Nanobody changes against a thioredoxin family protein

The target, a thioredoxin family protein from the Microgenomates group: MTIQNKISNGVNKTQIQILYFPDCPIYKELEKLVQETIKELKIKASLELVNIQTKEDAEKYHFTGSPGLLINGKNIDSLAKDAPVVLRSCKIYRTEEGMKMMPTKKMVIEALLETRNKNKSVVKDCC

The starting nanobody: QVQLQESGGGLVQAGGSLRLSCAASGRTFSNVFMGWFRQAPGTEREFVAAIDVSGGNTYYADSVKGRFTISIDKAKNTVYLQMNSLKPEDTAVYYCAAMVLRDGTRGIFYWGQGTQVTVSS

The predicted pose of the binder on its target:
């Protein structure tokens, strides 16, 4: 049990990935929303944009349309795991505010807080 | 399967106004969003505004909120972008876009050819 293991394992950043297809350009707005939200929630996170161009990439990430949002590998859309893998498609989010071209801020906040609670870094989530 | 024709671009002084129009034709019954994106030279296409065709809800990029207003005339399948208090930073080619439903949670964008907006200082 080295100090290195505690540092690298116990305080790892939340990994956020935005899956996108460039012809559905709304992913840039989702990037801005995510950056704003992690700042407001004071969450230590990394953000990566993943360009889904190939069938292999789409299968690897289980891409169900642009933009997709993964938080520690889990899709914000709970129904995504049962949805077909696609290429070159935009995603429509059916939300509490109606149809959207991306997740709402409320959805992003809830997903970040939920994933953090269930993550290895959730030792003291409750207050 | 959806064709989009923009109009209303041009040259305008900073602080001025322009109104863009985008007429949709073809198989428009599956349009779920219509809106505007823009692209300045050397940059990627960026979102400006959109309207939910069925619900009328509007969405704006932060850089244009309070200055631009999107609206729709459903009878004419035409979306408008009223651009007020224009700044040199608004100079770009403005593209009309329609997101067409393919199935349940998937859509595809159709794009117009673009209209140039130039804002001089």
């Amino acid at each position: 049990m080295t100090i290195q293991n505690k540092i690298s394992n116990g305080v790892n950043k939340t990994q956020i990935q935005i899956l996108y297809f460039p012809d559905c350009p709304i992913y840039k707005e989702l990037e801005k929303l995510v950056q704003e939200t992690i700042k407001e929630l004071k969450i230590k996170a990394s953000l990566e944009l993943v360009n889904i161009q190939t069938k292999e990439d789409a299968e690897k990430y289980h891409f169900t349309g642009s933009p997709g949002l993964l938080i520690n590998g889990k899709n914000i859309d709970s129904l995504a795991k049962d949805a077909p893998v696609v290429l070159r498609s935009c995603k429509i989010y059916r939300t509490e505010e109606g149809m959207k071209m991306m997740p709402t801020k409320k959805m992003v906040i809830e997903a970040l807080l939920e994933t953090r609670n269930k993550n290895k870094s959730v030792v003291k989530d409750c207050c | 399967q959806v064709q989009l024709q923009e109009s209303g671009g041009g040259l305008v002084q900073a602080g001025g106004s322009l109104r863009l129009s985008c007429a949709a034709s073809g198989r428009t019954f599956s349009n779920v969003f219509m809106g505007w994106f823009r692209q300045a030279p050397g940059t990627e296409r960026e979102f400006v505004a959109a309207i939910d065709v069925s619900g009328g809800n509007t969405y704006y990029a932060d850089s244009v909120k309070g200055r631009f207003t999107i609206s729709i005339d459903k009878a004419k399948n035409t979306v408008y972008l009223q651009m007020n208090s224009l700044k040199p930073e608004d100079t770009a080619v403005y593209y009309c876009a329609a997101m067409v439903l393919r199935d349940g949670t998937r859509g595809i964008f159709y794009w117009g050819q673009g209209t140039q907006v130039t804002v001089s200082s």

The site spans the target's helical residues Pro25, Ile26, Lys28 and Glu29 and loop residues including Cys90, Ile92, Met99, Lys100 and Met101. The nanobody's framework meets the helix, while its CDR loops lie mostly against the target's loops. All structures and outcomes here come from a model's predictions, and none is measured at the bench.

Numbering runs sequentially along each chain, not by an antibody scheme. Each mutant is made from the current lead, the best nanobody so far.

Nanobody Ile108, in CDR3, only grazes target Cys90. How does I108Y fare?

Prediction: It underperforms the starting design in silico and is dropped. The model cannot place it reliably on the target; a rigid aromatic ring may fit poorly here.

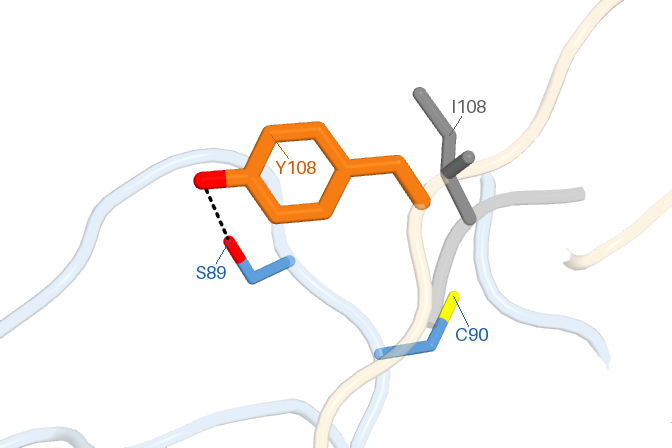
I108Y beside target Ser89 and Cys90, with the old side chain gray, the new one orange and target residues blue. Each close-up shows one of several predicted models, with close polar atoms joined by dashes; a bond that most other predictions lack is treated as absent in the text.

CDR3 Arg106 rests against target Val86. What follows from R106G?

Prediction: This mutant underperforms the current lead in silico, with no dependable binding pose. Glycine removes the side chain that meets Val86 and may also loosen the loop.

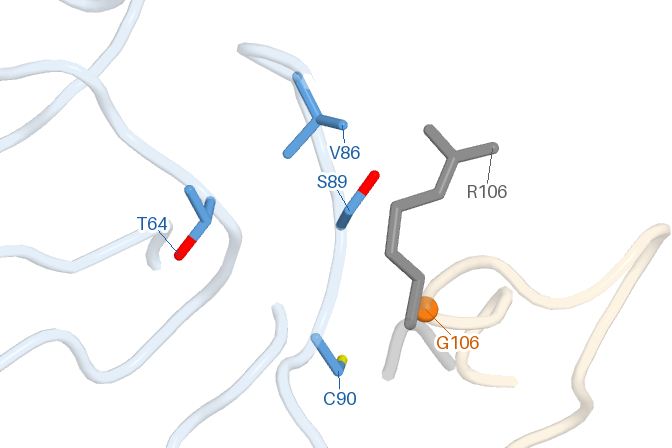
R106G with target Thr64, Val86, Ser89 and Cys90.

CDR3 Phe109 nestles among target Cys24, Pro25, Cys90 and Met101. What does F109G do?

Prediction: In silico it underperforms, and its placement is uncertain. Removing the ring probably empties a hydrophobic space between the target's helix and loops.

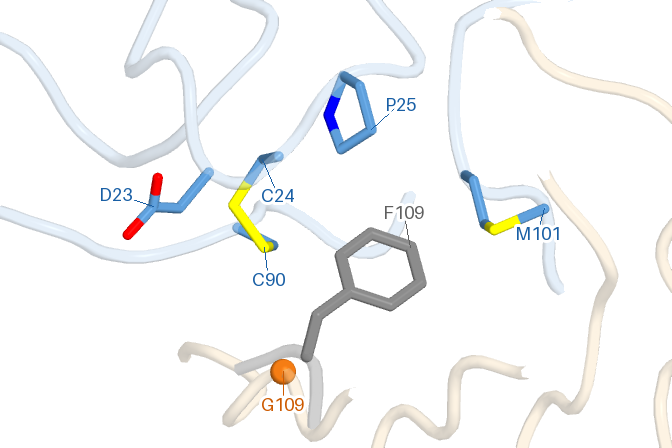
F109G laid onto the earlier design's pose, with target Cys24, Pro25, Cys90 and Met101.

CDR1 Phe33 touches target Met99, Lys100 and Met101, while the nanobody's own Met99, in CDR3, touches target Cys90, Ile92 and Met101. How does F33Y/M99V compare?

Prediction: The pair underperforms in silico and yields no trustworthy complex. The added hydroxyl, the shorter valine or both could disturb this largely nonpolar patch.

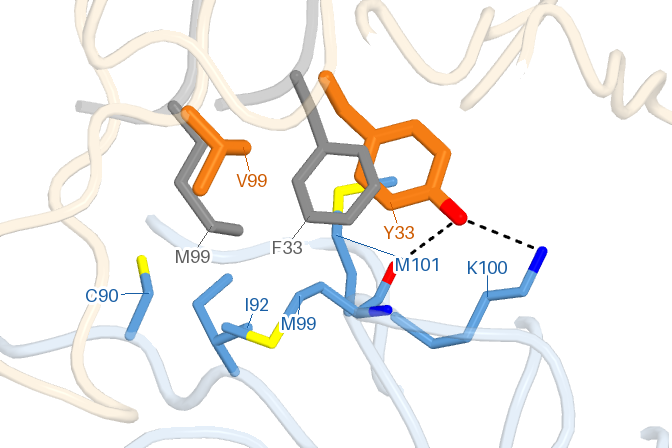
F33Y/M99V with target Cys90, Ile92, Met99, Lys100 and Met101.

CDR1 Phe29 makes no consistent contact with the target. What happens with F29Y?

Prediction: It outperforms the starting design in silico and becomes the current lead. Tyr29 has no lasting target contact either, so the contacts do not explain the gain.

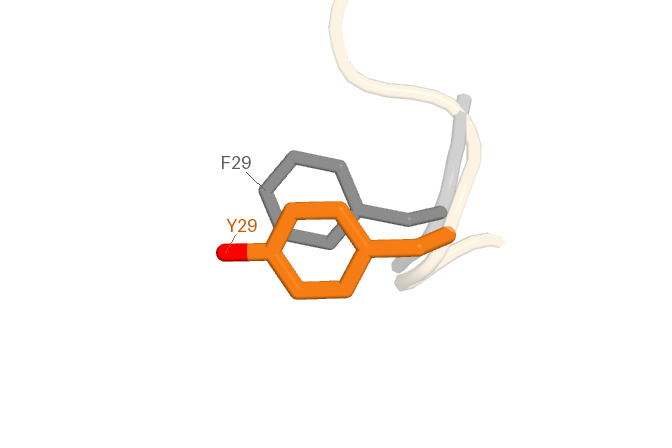
F29Y, with no target residue near enough to draw.

CDR3 Gly107 forms a backbone-to-backbone hydrogen bond with target Cys90. What is the effect of G107L?

Prediction: The mutant underperforms in silico. Leucine keeps the bond and presses against target Cys90, Ile92 and Met101, and nanobody Leu101 also reaches Ile92. However, nanobody Met99 loses Cys90 and Ile92, framework Trp111 leaves target Pro25, and nanobody Asp62 nears the like-charged target Glu29. Leucine seems to displace existing packing.

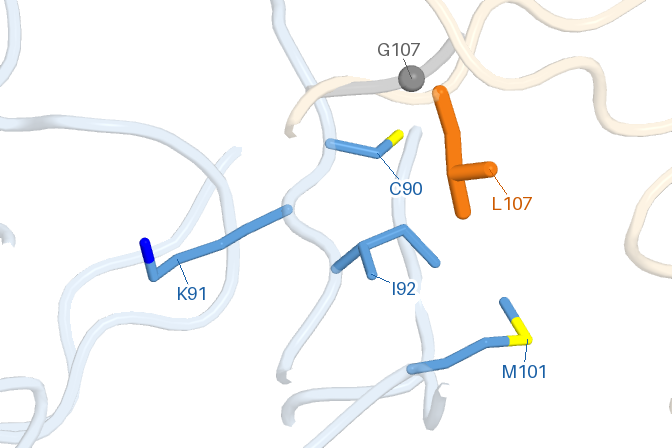
G107L with target Cys90, Lys91, Ile92 and Met101.

CDR3 Ile108 still just brushes target Cys90. How does I108M do?

Prediction: It underperforms by a wide margin in silico. Met108 finds no regular partner. Nanobody Leu101 gains contact with target Ile92, but CDR2 Tyr59 loses its hydrogen bond to the target Met99 backbone and framework Trp111 loses target Pro25, suggesting a shift across the interface.

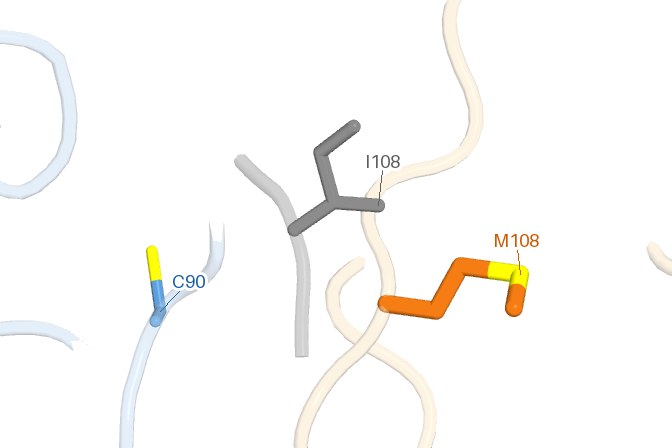
I108M with target Cys90.

Nanobody Gly107 bonds to the backbone of target Cys90, which neighboring Ile108 lightly touches. What comes of G107L/I108M?

Prediction: The combination greatly underperforms in silico, and no reliable pose emerges. Neither change rescues the other.

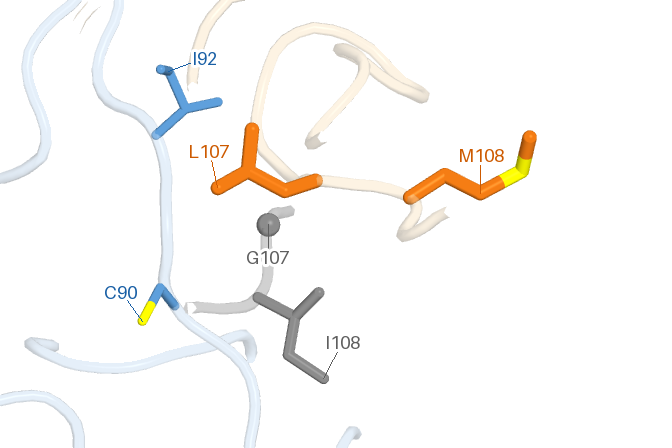
G107L/I108M with target Cys90 and Ile92.

CDR3 Thr105 and Gly107 pair through their backbones with target Ile92 and Cys90, respectively. How does T105D/G107K fare?

Prediction: In silico, this mutant heavily underperforms and cannot be placed with confidence. Charges may be costly to bury along this stretch, though the two changes cannot be judged separately.

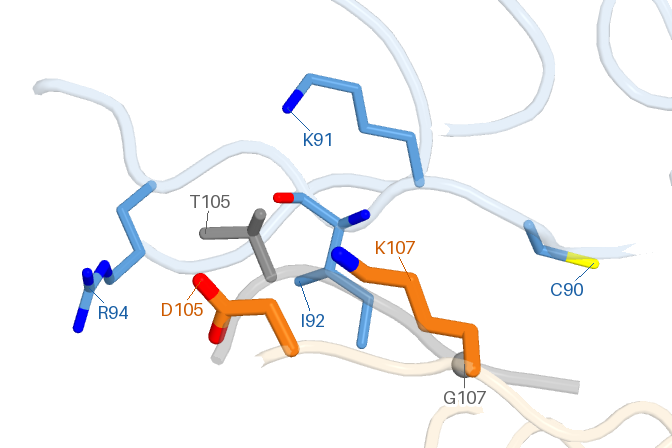
T105D/G107K laid onto the earlier design's pose, with target Cys90, Lys91, Ile92 and Arg94.

Nanobody Thr105 holds target Ile92 through its backbone, and Ile108 skims target Cys90. What about T105M/I108M?

Prediction: It outperforms in silico, and both changes join F29Y in the current lead. Met105 keeps the backbone bond and lies against target Ile92 and Arg94, while Met108 reaches target Phe21. Nanobody Val32 loses its packing against target Met99. The long, flexible side chains plausibly add nonpolar contact. Since I108M alone does poorly, Met105 appears to make the difference in this pair, although it is not tested by itself.

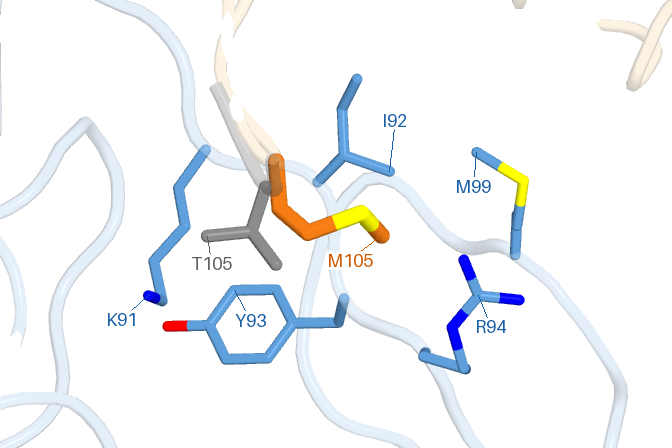
T105M with target Lys91, Ile92, Tyr93, Arg94 and Met99.

CDR3 Arg102 hydrogen-bonds to target Ser89 in the starting design but has no persistent target contact in the current lead. What does R102V bring?

Prediction: The mutant underperforms sharply in silico. Val102 also lacks a stable partner, leaving the result unexplained by contacts. An effect on loop shape is possible.

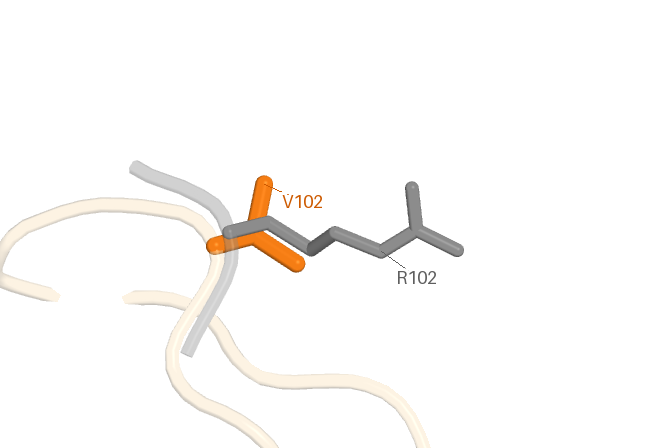
R102V, with no target residue close enough to show.

CDR1 Phe33 now sits against target Ile92, Met99, Lys100 and Met101. How does F33D compare?

Prediction: It underperforms by a large margin in silico, without a credible pose. Despite the nearby lysine, a small acid probably cannot replace a ring on this mostly hydrophobic surface.

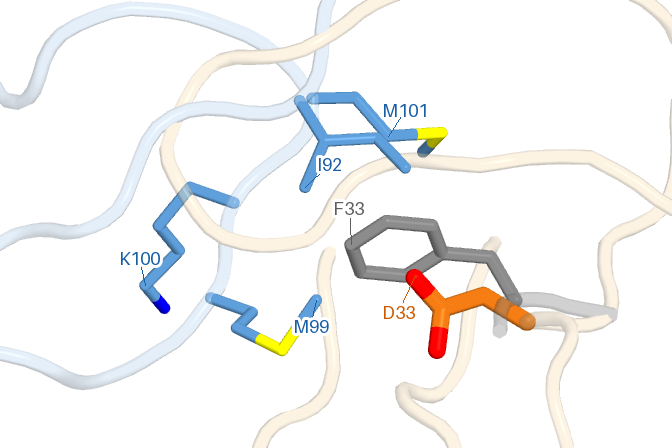
F33D laid onto the earlier design's pose, with target Ile92, Met99, Lys100 and Met101.

CDR1 Val32 makes only glancing contact with target Ile92 and Met99. What happens with V32Y?

Prediction: In silico, V32Y greatly underperforms, and the model settles on no clear arrangement. A light contact may not mean there is room for tyrosine.

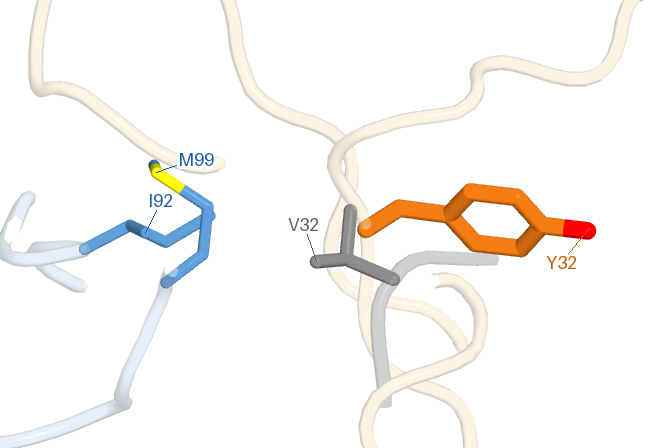
V32Y with target Ile92 and Met99.

CDR2 Tyr59 leans on target Lys100 in the current lead. What is the effect of Y59F?

Prediction: Y59F outperforms in silico and is carried into the current lead. Phe59 keeps the Lys100 contact, nanobody Met105 gains target Met99, and nanobody Asp62 is no longer near the like-charged target Glu36. The ring apparently suffices here, and removing its hydroxyl may let the interface settle better.

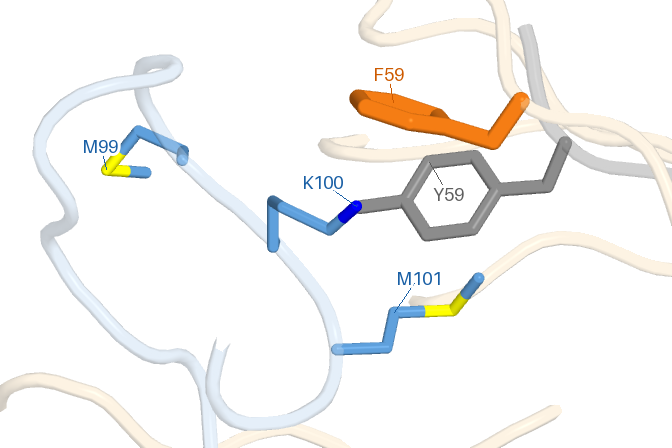
Y59F with target Met99, Lys100 and Met101.

CDR3 Gly107 retains its backbone bond with target Cys90. How does G107L do in this background?

Prediction: It strongly underperforms in silico. Leucine preserves the bond and meets target Ile92 and Met101, but nanobody Met99 loses target Cys90 and Ile92, and nanobody Met105 loses its packing against Ile92. Elsewhere, nanobody Val32 regains target Met99, framework Glu44 hydrogen-bonds to target Tyr27, and nanobody Asp62 approaches target Glu36 again. As before, leucine seems to crowd out its neighbors.

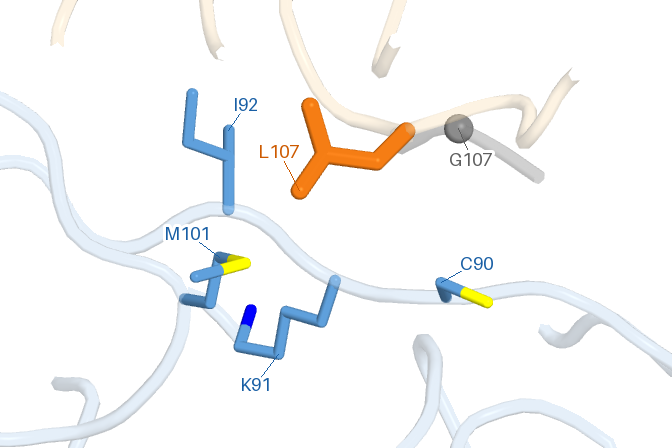
G107L with target Cys90, Lys91, Ile92 and Met101.

In CDR2, Asn57 hydrogen-bonds to the backbone of target Glu97, and Phe59 rests on target Lys100. What follows from N57K/F59Y?

Prediction: This pair underperforms severely in silico. Lys57 scarcely reaches Glu97, while Tyr59 stays on Lys100. Nanobody Phe33, Arg106 and Met108 lose contact with target Ile92, Ser89 and Arg88, respectively. Both the lost hydrogen bond and the restored hydroxyl may contribute.

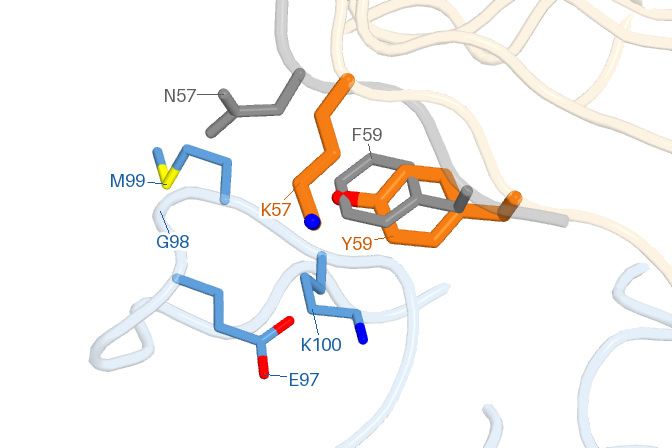
N57K/F59Y with target Glu97, Gly98, Met99 and Lys100.

CDR1 Phe33 still contacts target Ile92, Met99, Lys100 and Met101. How does F33W fare?

Prediction: The mutant far underperforms the current lead in silico, with no convincing pose. Tryptophan is aromatic but probably too bulky. Together with the aspartate and tyrosine mutants, this suggests that both size and nonpolar character matter here.

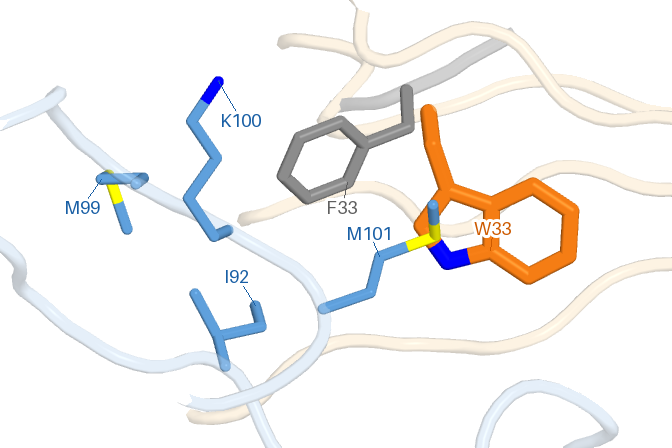
F33W with target Ile92, Met99, Lys100 and Met101.

The best design overall carries F29Y/Y59F/T105M/I108M. It far outperforms the starting nanobody in silico, and its interface is predicted with confidence.

Its sequence: QVQLQESGGGLVQAGGSLRLSCAASGRTYSNVFMGWFRQAPGTEREFVAAIDVSGGNTFYADSVKGRFTISIDKAKNTVYLQMNSLKPEDTAVYYCAAMVLRDGMRGMFYWGQGTQVTVSS

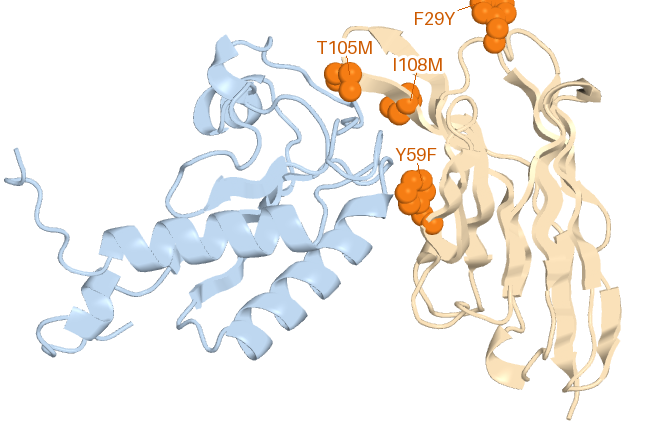
The whole final complex, with the target pale blue, the nanobody pale orange and side chains that differ from the start as orange spheres.

Against this target, the predictions favor a CDR3 whose backbone pairs with target Ile92 and Cys90 at positions 105 and 107, with glycine at 107 leaving room for the hydrophobic nanobody Met99. They favor methionines together at 105 and 108, reaching target Ile92, Arg94 and Met99 on one side and Phe21 and Arg88 on the other. Phenylalanine suits position 109 between the target's helix and loops, 33 on the patch around target Met101, and 59 on target Lys100.

Around this core, the favored design keeps Arg106 along target Pro84, Val86 and Ser89, and Asn57 bonded to the target Glu97 backbone. Framework Phe37, Phe47 and Trp111 cover the helix, and framework Glu44 forms a salt bridge with target Lys28. Nanobody Tyr29 and Arg102 are preferred even without steady contacts. The predictions argue against bulk at 32 or 107, an acid or larger ring at 33, glycine at 106 or 109, tyrosine or a lone methionine change at 108, and charges introduced together at 105 and 107.